How does a small helical protein grip a surface that is greasy in the middle and polar at the edges? On the DUF5618 domain-containing protein from Candidatus Nephrothrix sp. EaCA, the site combined hydrophobic residues such as Leu12, Leu16, Phe20 and Met85 with charged side chains and an exposed stretch of C-terminal backbone. An 88-residue minibinder met this surface with two helices. All structures and binding effects described here were computed, not measured.

Target sequence: MYAVSSCVYFQLLADLQKLFPVNTQEIADQYKKALRRMNNAKEILSAKAGKEGKYYHYEDVKYVKKACRVAYKAVLIAINAYLEMKGKTVNGKPDLVNLNDYRRALNDDTEMFNDYNNARSTLYCAGGNGNLNSLTIASGMESGDAIINAIRPAD

Starting binder: SEKKRRIKKMEENWRMQGFKFTQRFERKTRKAEEAVAAAAAAEGPGKVSPEEFERRMAIARDEVAFSFLPEAAKLREQKEEIERLKKQ

A model of the two together, with the target as the first chain:
């Protein structure tokens, strides 16, 4: 074997694959997908929902619903990836995993638990059903951003 | 029990730290490999033999891996502590 053997490199790589089998590229791809969907949701709000600054209220319920539903799907992508990184099992179909499954999985992770609950209540339950309050939706977007940031690739 | 919950939390945190460590290690290795390839390309066509290219790659990979060994050892120690606590 005249391939110069990277003995330290290959030993460390083998050790890491045994200890941490989660696919790092798959998580990085999920991060990009979640971020792209969240950015799309924010663009729908800013370009199409018709915000009147004086009343903290969007004008177009159709685009508020669409934006919040897209944002919540981004949240689901990120929360599933986050749980996978921690070695937890949840339903692999984001739309089918119910609230209790996520709450149980996040039970001891207070910040992520609070962010998930807020994102669900403000984006899925409120904005997704036509609540036009821009402060409510902004709160949900902030929680969604925190969840997506939790799976951002190192460095 | 309270002990089981603490150990489970420790293990979850350890897995997250290990995942992020692996990401950093892979990224740093890729950057080092790209630097070797760029330097070889800058020398011109046919100037770097396949054998010399692989030697440079192996050295770059080992240098990166060597710099990560202290943190890898800490991750191993954390895992051993978690396993010890499970057996109490």

The first mutant tried was p.Trp14His/p.Met16Glu, and predicted binding dropped. Both swaps lay in the binder's first helix. Trp14 had covered the target's Leu19 and Phe20, whereas histidine reached only Phe20. Glu16 formed a salt bridge with the target's Lys86 but gave up methionine's contacts with Tyr82 and Met85, and the binder's Glu12 lost its own bridge to that lysine. Hydrophobic cover had apparently been traded for little electrostatic gain.

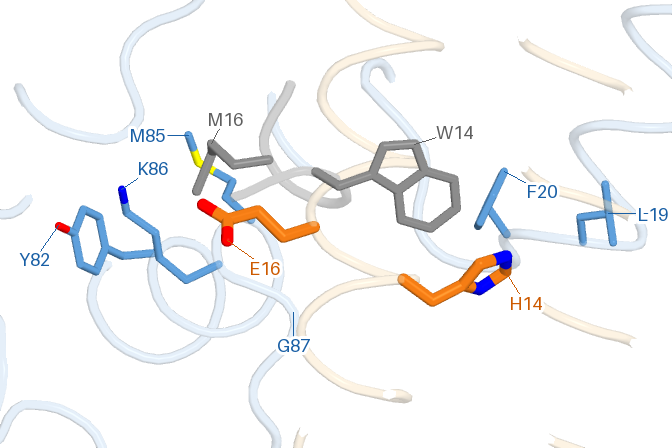
The p.Trp14His/p.Met16Glu swaps near target Leu19, Phe20, Tyr82, Met85 and Lys86, with old side chains in gray, new ones in orange and target residues in blue. The close-ups each come from a single predicted structure, whose polar contacts are dashed; some don't hold up in repeat predictions, and the text doesn't count them.

With p.Gln23Lys, predicted affinity was far below that of the starting design. Gln23, in the first helix, had rested against the target's Thr24 and Pro153 and hydrogen-bonded to the backbone of Ala154. The mutant could not be placed reliably on the target, so there were no new contacts to interpret. A neutral amide may suit this spot better than a long, charged side chain.

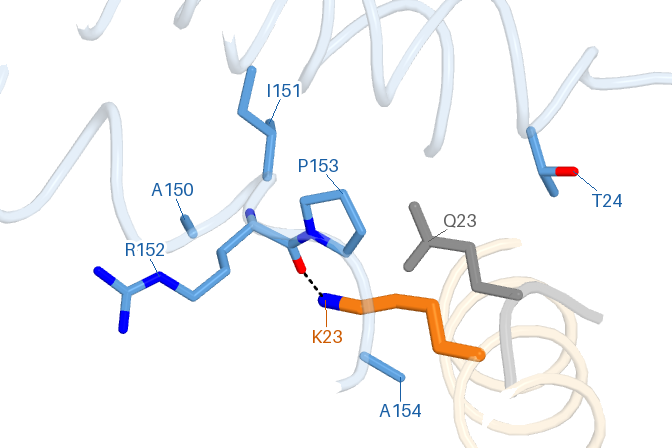
The p.Gln23Lys swap beside target Thr24, Pro153 and Ala154.

The p.Trp14Leu/p.Ala65Val pair severely undermined the modelled interaction. Again, no dependable binding arrangement emerged. Leucine offers less surface than tryptophan to the target's Leu19 and Phe20, while valine might crowd the spot where Ala65, in the second helix, met the target's Val8 and Tyr9. Either swap could have been responsible.

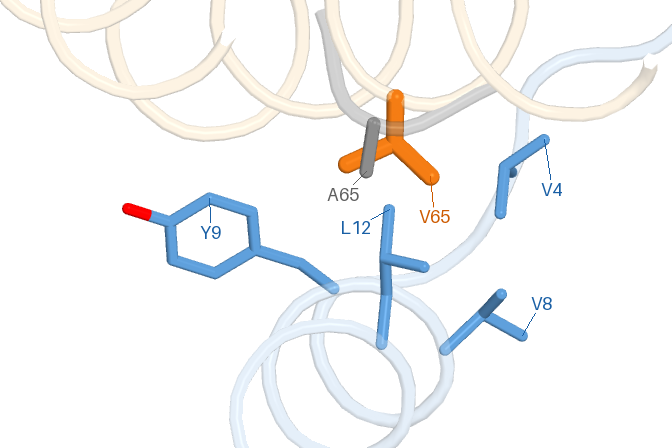
The p.Ala65Val swap beside target Val8 and Tyr9.

Next came p.Thr29Leu/p.Arg61Asp, and computed binding fell sharply. These positions, one on each helix, touched the target's Tyr9 both before and after. The binder's Asp62 lost a hydrogen bond to the backbone of target Val8, perhaps disturbed by a new negative neighbour, but the contacts hardly explained so large a fall.

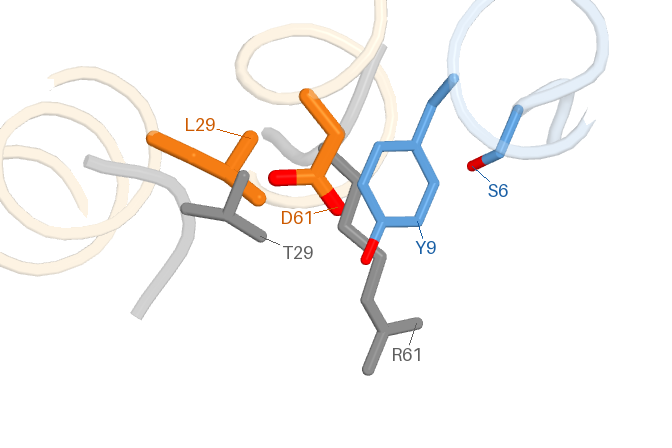
The p.Thr29Leu/p.Arg61Asp swaps near target Ser6 and Tyr9.

The p.Phe19Val mutant seemed to have higher affinity than the starting design, by prediction. In the first helix, Phe19 had touched the target's Val22, Thr24, Ile27 and Met85; valine kept only Val22 and Met85. Meanwhile, the binder's Lys20 gained a hydrogen bond to the backbone of target Ala150. Removing the bulky ring may have let the helix settle more comfortably. This became the best design so far.

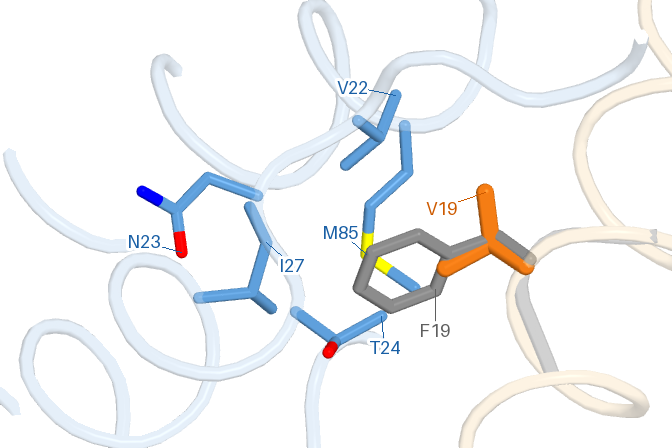
The p.Phe19Val swap among target Val22, Thr24, Ile27 and Met85.

Adding p.Phe21Tyr left the modelled interaction essentially undisturbed. Either ring lay against the target's Leu16 from the first helix, and the added hydroxyl found no hydrogen-bonding partner on the target. Phenylalanine was retained.

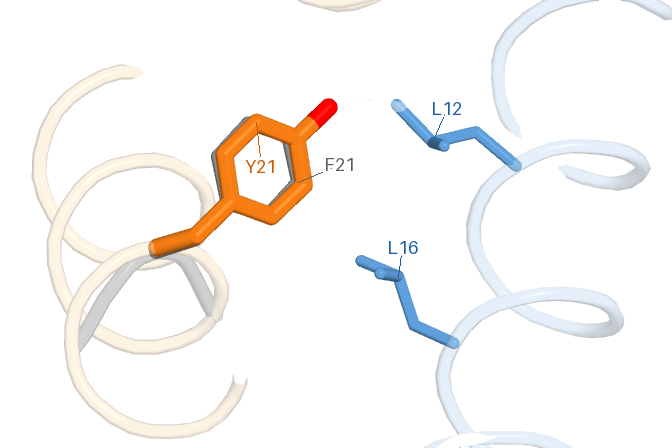
The p.Phe21Tyr swap beside target Leu12 and Leu16.

When p.Arg15Gln/p.Arg27Ser was tried, predicted binding rose. Both swaps removed positive charge from the first helix. Gln15 kept arginine's contact with the target's Lys86 and added Gly87, while Ser27 still touched the target's Asp155 but lost the salt bridge to it. Less repulsion near Lys86 is a plausible explanation, although the two effects could not be separated. Both swaps were carried forward.

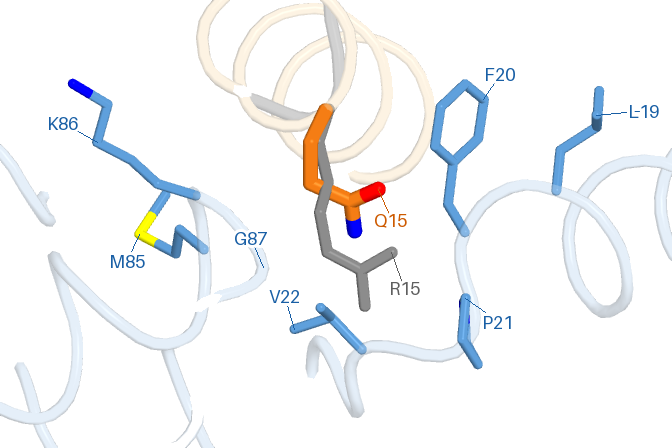
The p.Arg15Gln swap near target Lys86 and Gly87.

For p.Phe25Met/p.Leu75Gln, expected affinity was lower than for the best design so far. In the first helix, Met25 kept the target's Leu12 and Leu16 and picked up Leu13, but lost the contact phenylalanine had made with Tyr9. In the second, Gln75 put a polar amide against the target's Phe20, where leucine had been a natural match. The binder's Lys20 also lost its hydrogen bond to the backbone of target Arg152. Any of these might have contributed.

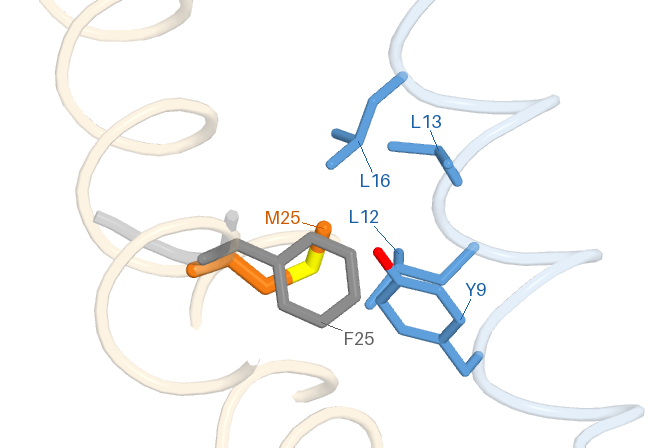
The p.Phe25Met swap among target Tyr9, Leu12, Leu13 and Leu16.

The p.Glu12Tyr/p.Ile59Trp swaps made little difference to the computed interaction and were not kept. Tyr12, in the first helix, lay against the target's Lys86 and Lys88 as glutamate had, without the salt bridge to Lys88. A ring against the lysines' hydrocarbon stems may have compensated. Position 59, in the second helix, made no consistent contact with the target as either residue.

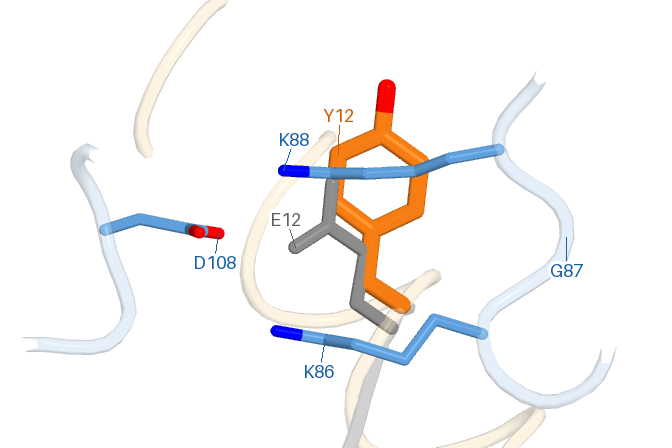
The p.Glu12Tyr swap beside target Lys86 and Lys88.

With p.Arg24Tyr/p.Phe66Lys, predicted binding held steady. Arg24, in the first helix, had touched the target's Ala154 and Asp155, and tyrosine kept only Asp155. In the second helix, Lys66 leaned on the target's Val8, which phenylalanine had merely grazed. These small shifts may have cancelled or mattered little, and neither swap was retained.

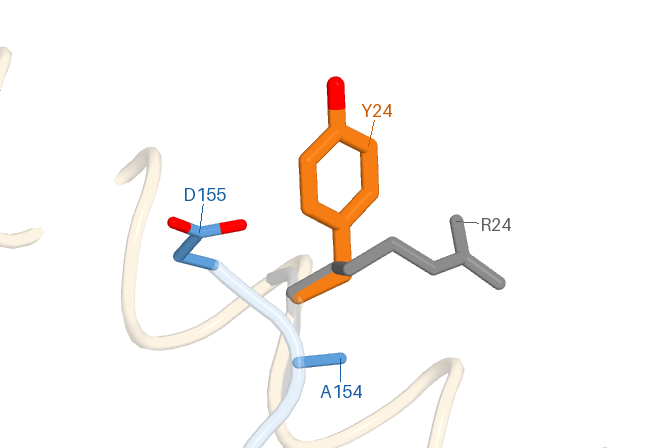
The p.Arg24Tyr swap beside target Ala154 and Asp155.

The p.Met16Tyr/p.Ala72Phe mutant had higher predicted affinity than the best design so far. Tyr16 preserved methionine's contacts with the target's Tyr82, Met85 and Lys86 and hydrogen-bonded to the backbone of Ala150, while its own backbone bonded to that of Met85. In the second helix, Ala72 had scarcely reached the target's Leu12, but phenylalanine spread across Leu12, Asp15, Leu16 and Leu19. A new polar anchor and better cover of a leucine patch could both have helped, and the swaps were adopted together.

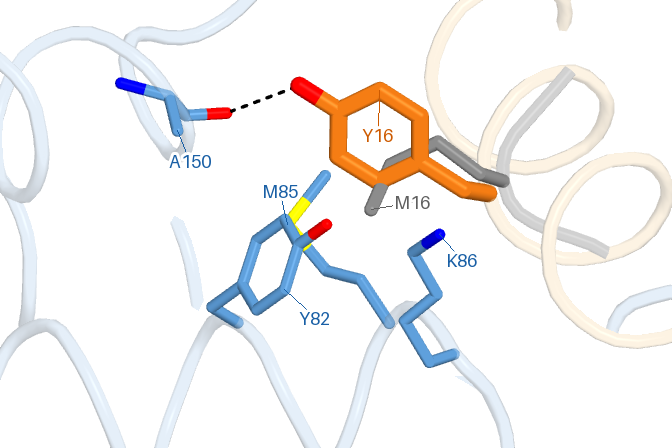
The p.Met16Tyr swap among target Tyr82, Met85, Lys86 and Ala150.

Introducing p.Tyr16Trp/p.Arg24Phe weakened the modelled interaction. Trp16 touched the same target side chains as tyrosine but lacked the hydrogen bond to Ala150, and the binder's Lys20 lost its bond to that residue too. Phe24 kept arginine's contacts with the target's Ala154 and Asp155. Since an aromatic had been tolerated at binder position 24 earlier, suspicion fell mainly on tryptophan, though it was not tested alone.

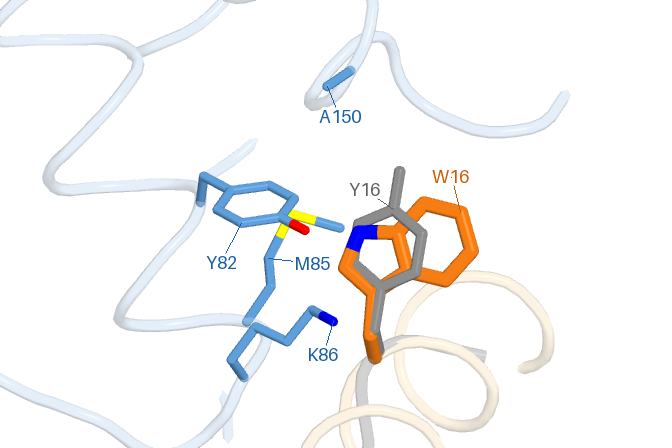
The p.Tyr16Trp swap among target Tyr82, Met85, Lys86 and Ala150.

The single swap p.Gly18Leu was tried, and computed binding dropped. Gly18, in the first helix, had only brushed the target's Phe20, whereas leucine reached Leu16, Leu19 and Phe20. However, the binder's Trp14 and Leu75 both lost touch with that phenylalanine. The new side chain seemed to displace existing packing instead of filling an empty space.

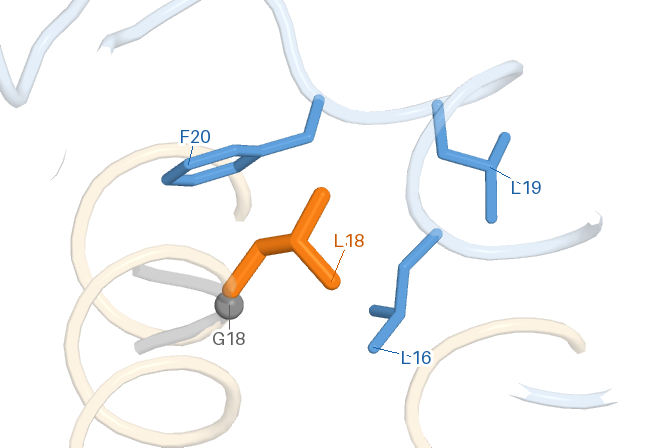
The p.Gly18Leu swap beside target Leu16, Leu19 and Phe20.

The predicted affinity of p.Tyr16Leu/p.Gln23Leu was far below that of the best design so far. Both leucines kept much of the old packing, but the binder lost the hydrogen bonds from Tyr16 to target Ala150 and from Gln23 to target Ala154. Its Lys20 also let go of the backbone of target Arg152. Hydrocarbon side chains cannot satisfy backbone polar groups, which probably mattered here, although the blame could not be divided between the swaps.

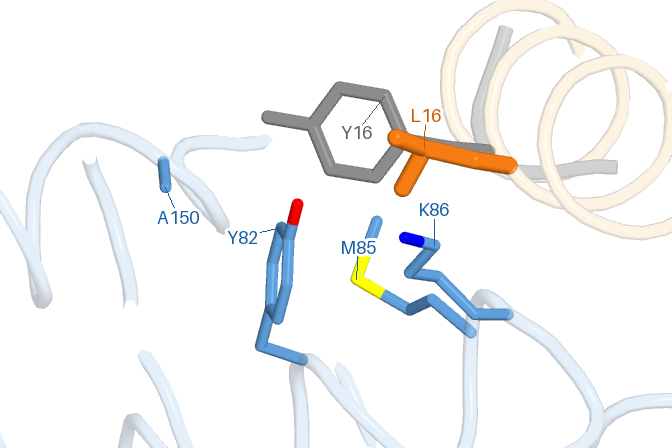
The p.Tyr16Leu swap among target Tyr82, Met85, Lys86 and Ala150.

After p.Asp62Ala, the modelled interaction was about as strong as before. Asp62, in the second helix, had touched the target's Ser6 and hydrogen-bonded to the backbone of Val8 and Tyr9; alanine touched only Ser5. Those bonds may have barely repaid the cost of stripping water from a carboxylate. Their loss alone also looked unlikely to explain the earlier fall with p.Thr29Leu/p.Arg61Asp. Aspartate stayed.

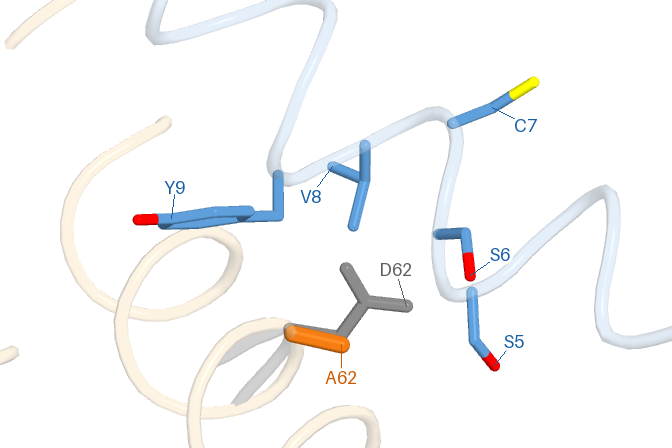
The p.Asp62Ala swap near target Ser5, Ser6, Val8 and Tyr9.

The best design overall was p.Arg15Gln/p.Met16Tyr/p.Phe19Val/p.Arg27Ser/p.Ala72Phe. It was predicted to bind far better than the starting design, with a confidently modelled interface.

Final binder: SEKKRRIKKMEENWQYQGVKFTQRFESKTRKAEEAVAAAAAAEGPGKVSPEEFERRMAIARDEVAFSFLPEFAKLREQKEEIERLKKQ

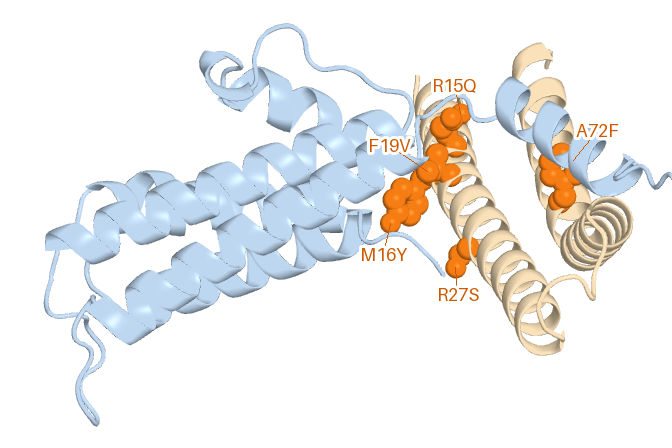
The final complex, with the target in pale blue, the binder in pale orange and side chains that differ from the start as orange spheres.

For this target, the predictions favored a binder with well-fitted hydrophobic cover. The binder's Trp14, Phe21, Phe25, Phe72 and Leu75 lay over the target patch running from Tyr9 to Phe20, with tyrosine also acceptable at binder position 21. Size mattered in both directions: valine was preferred to phenylalanine at binder position 19, and glycine to leucine at 18.

They also favored polar side chains that reach the target's C-terminal backbone, namely the binder's Tyr16, Lys20 and Gln23. Neutral residues at binder positions 15 and 27 helped as a pair, while the salt bridge from binder Glu12 and the hydrogen bonds from binder Asp62 appeared dispensable. The changes to avoid were bulk at binder position 18 and lysine at 23 and, on the evidence of paired swaps only, shrinking Trp14, putting glutamate, tryptophan or leucine at 16 or leucine at 23, and disturbing the residues around the target's Tyr9 at binder positions 25, 29, 61 and 65.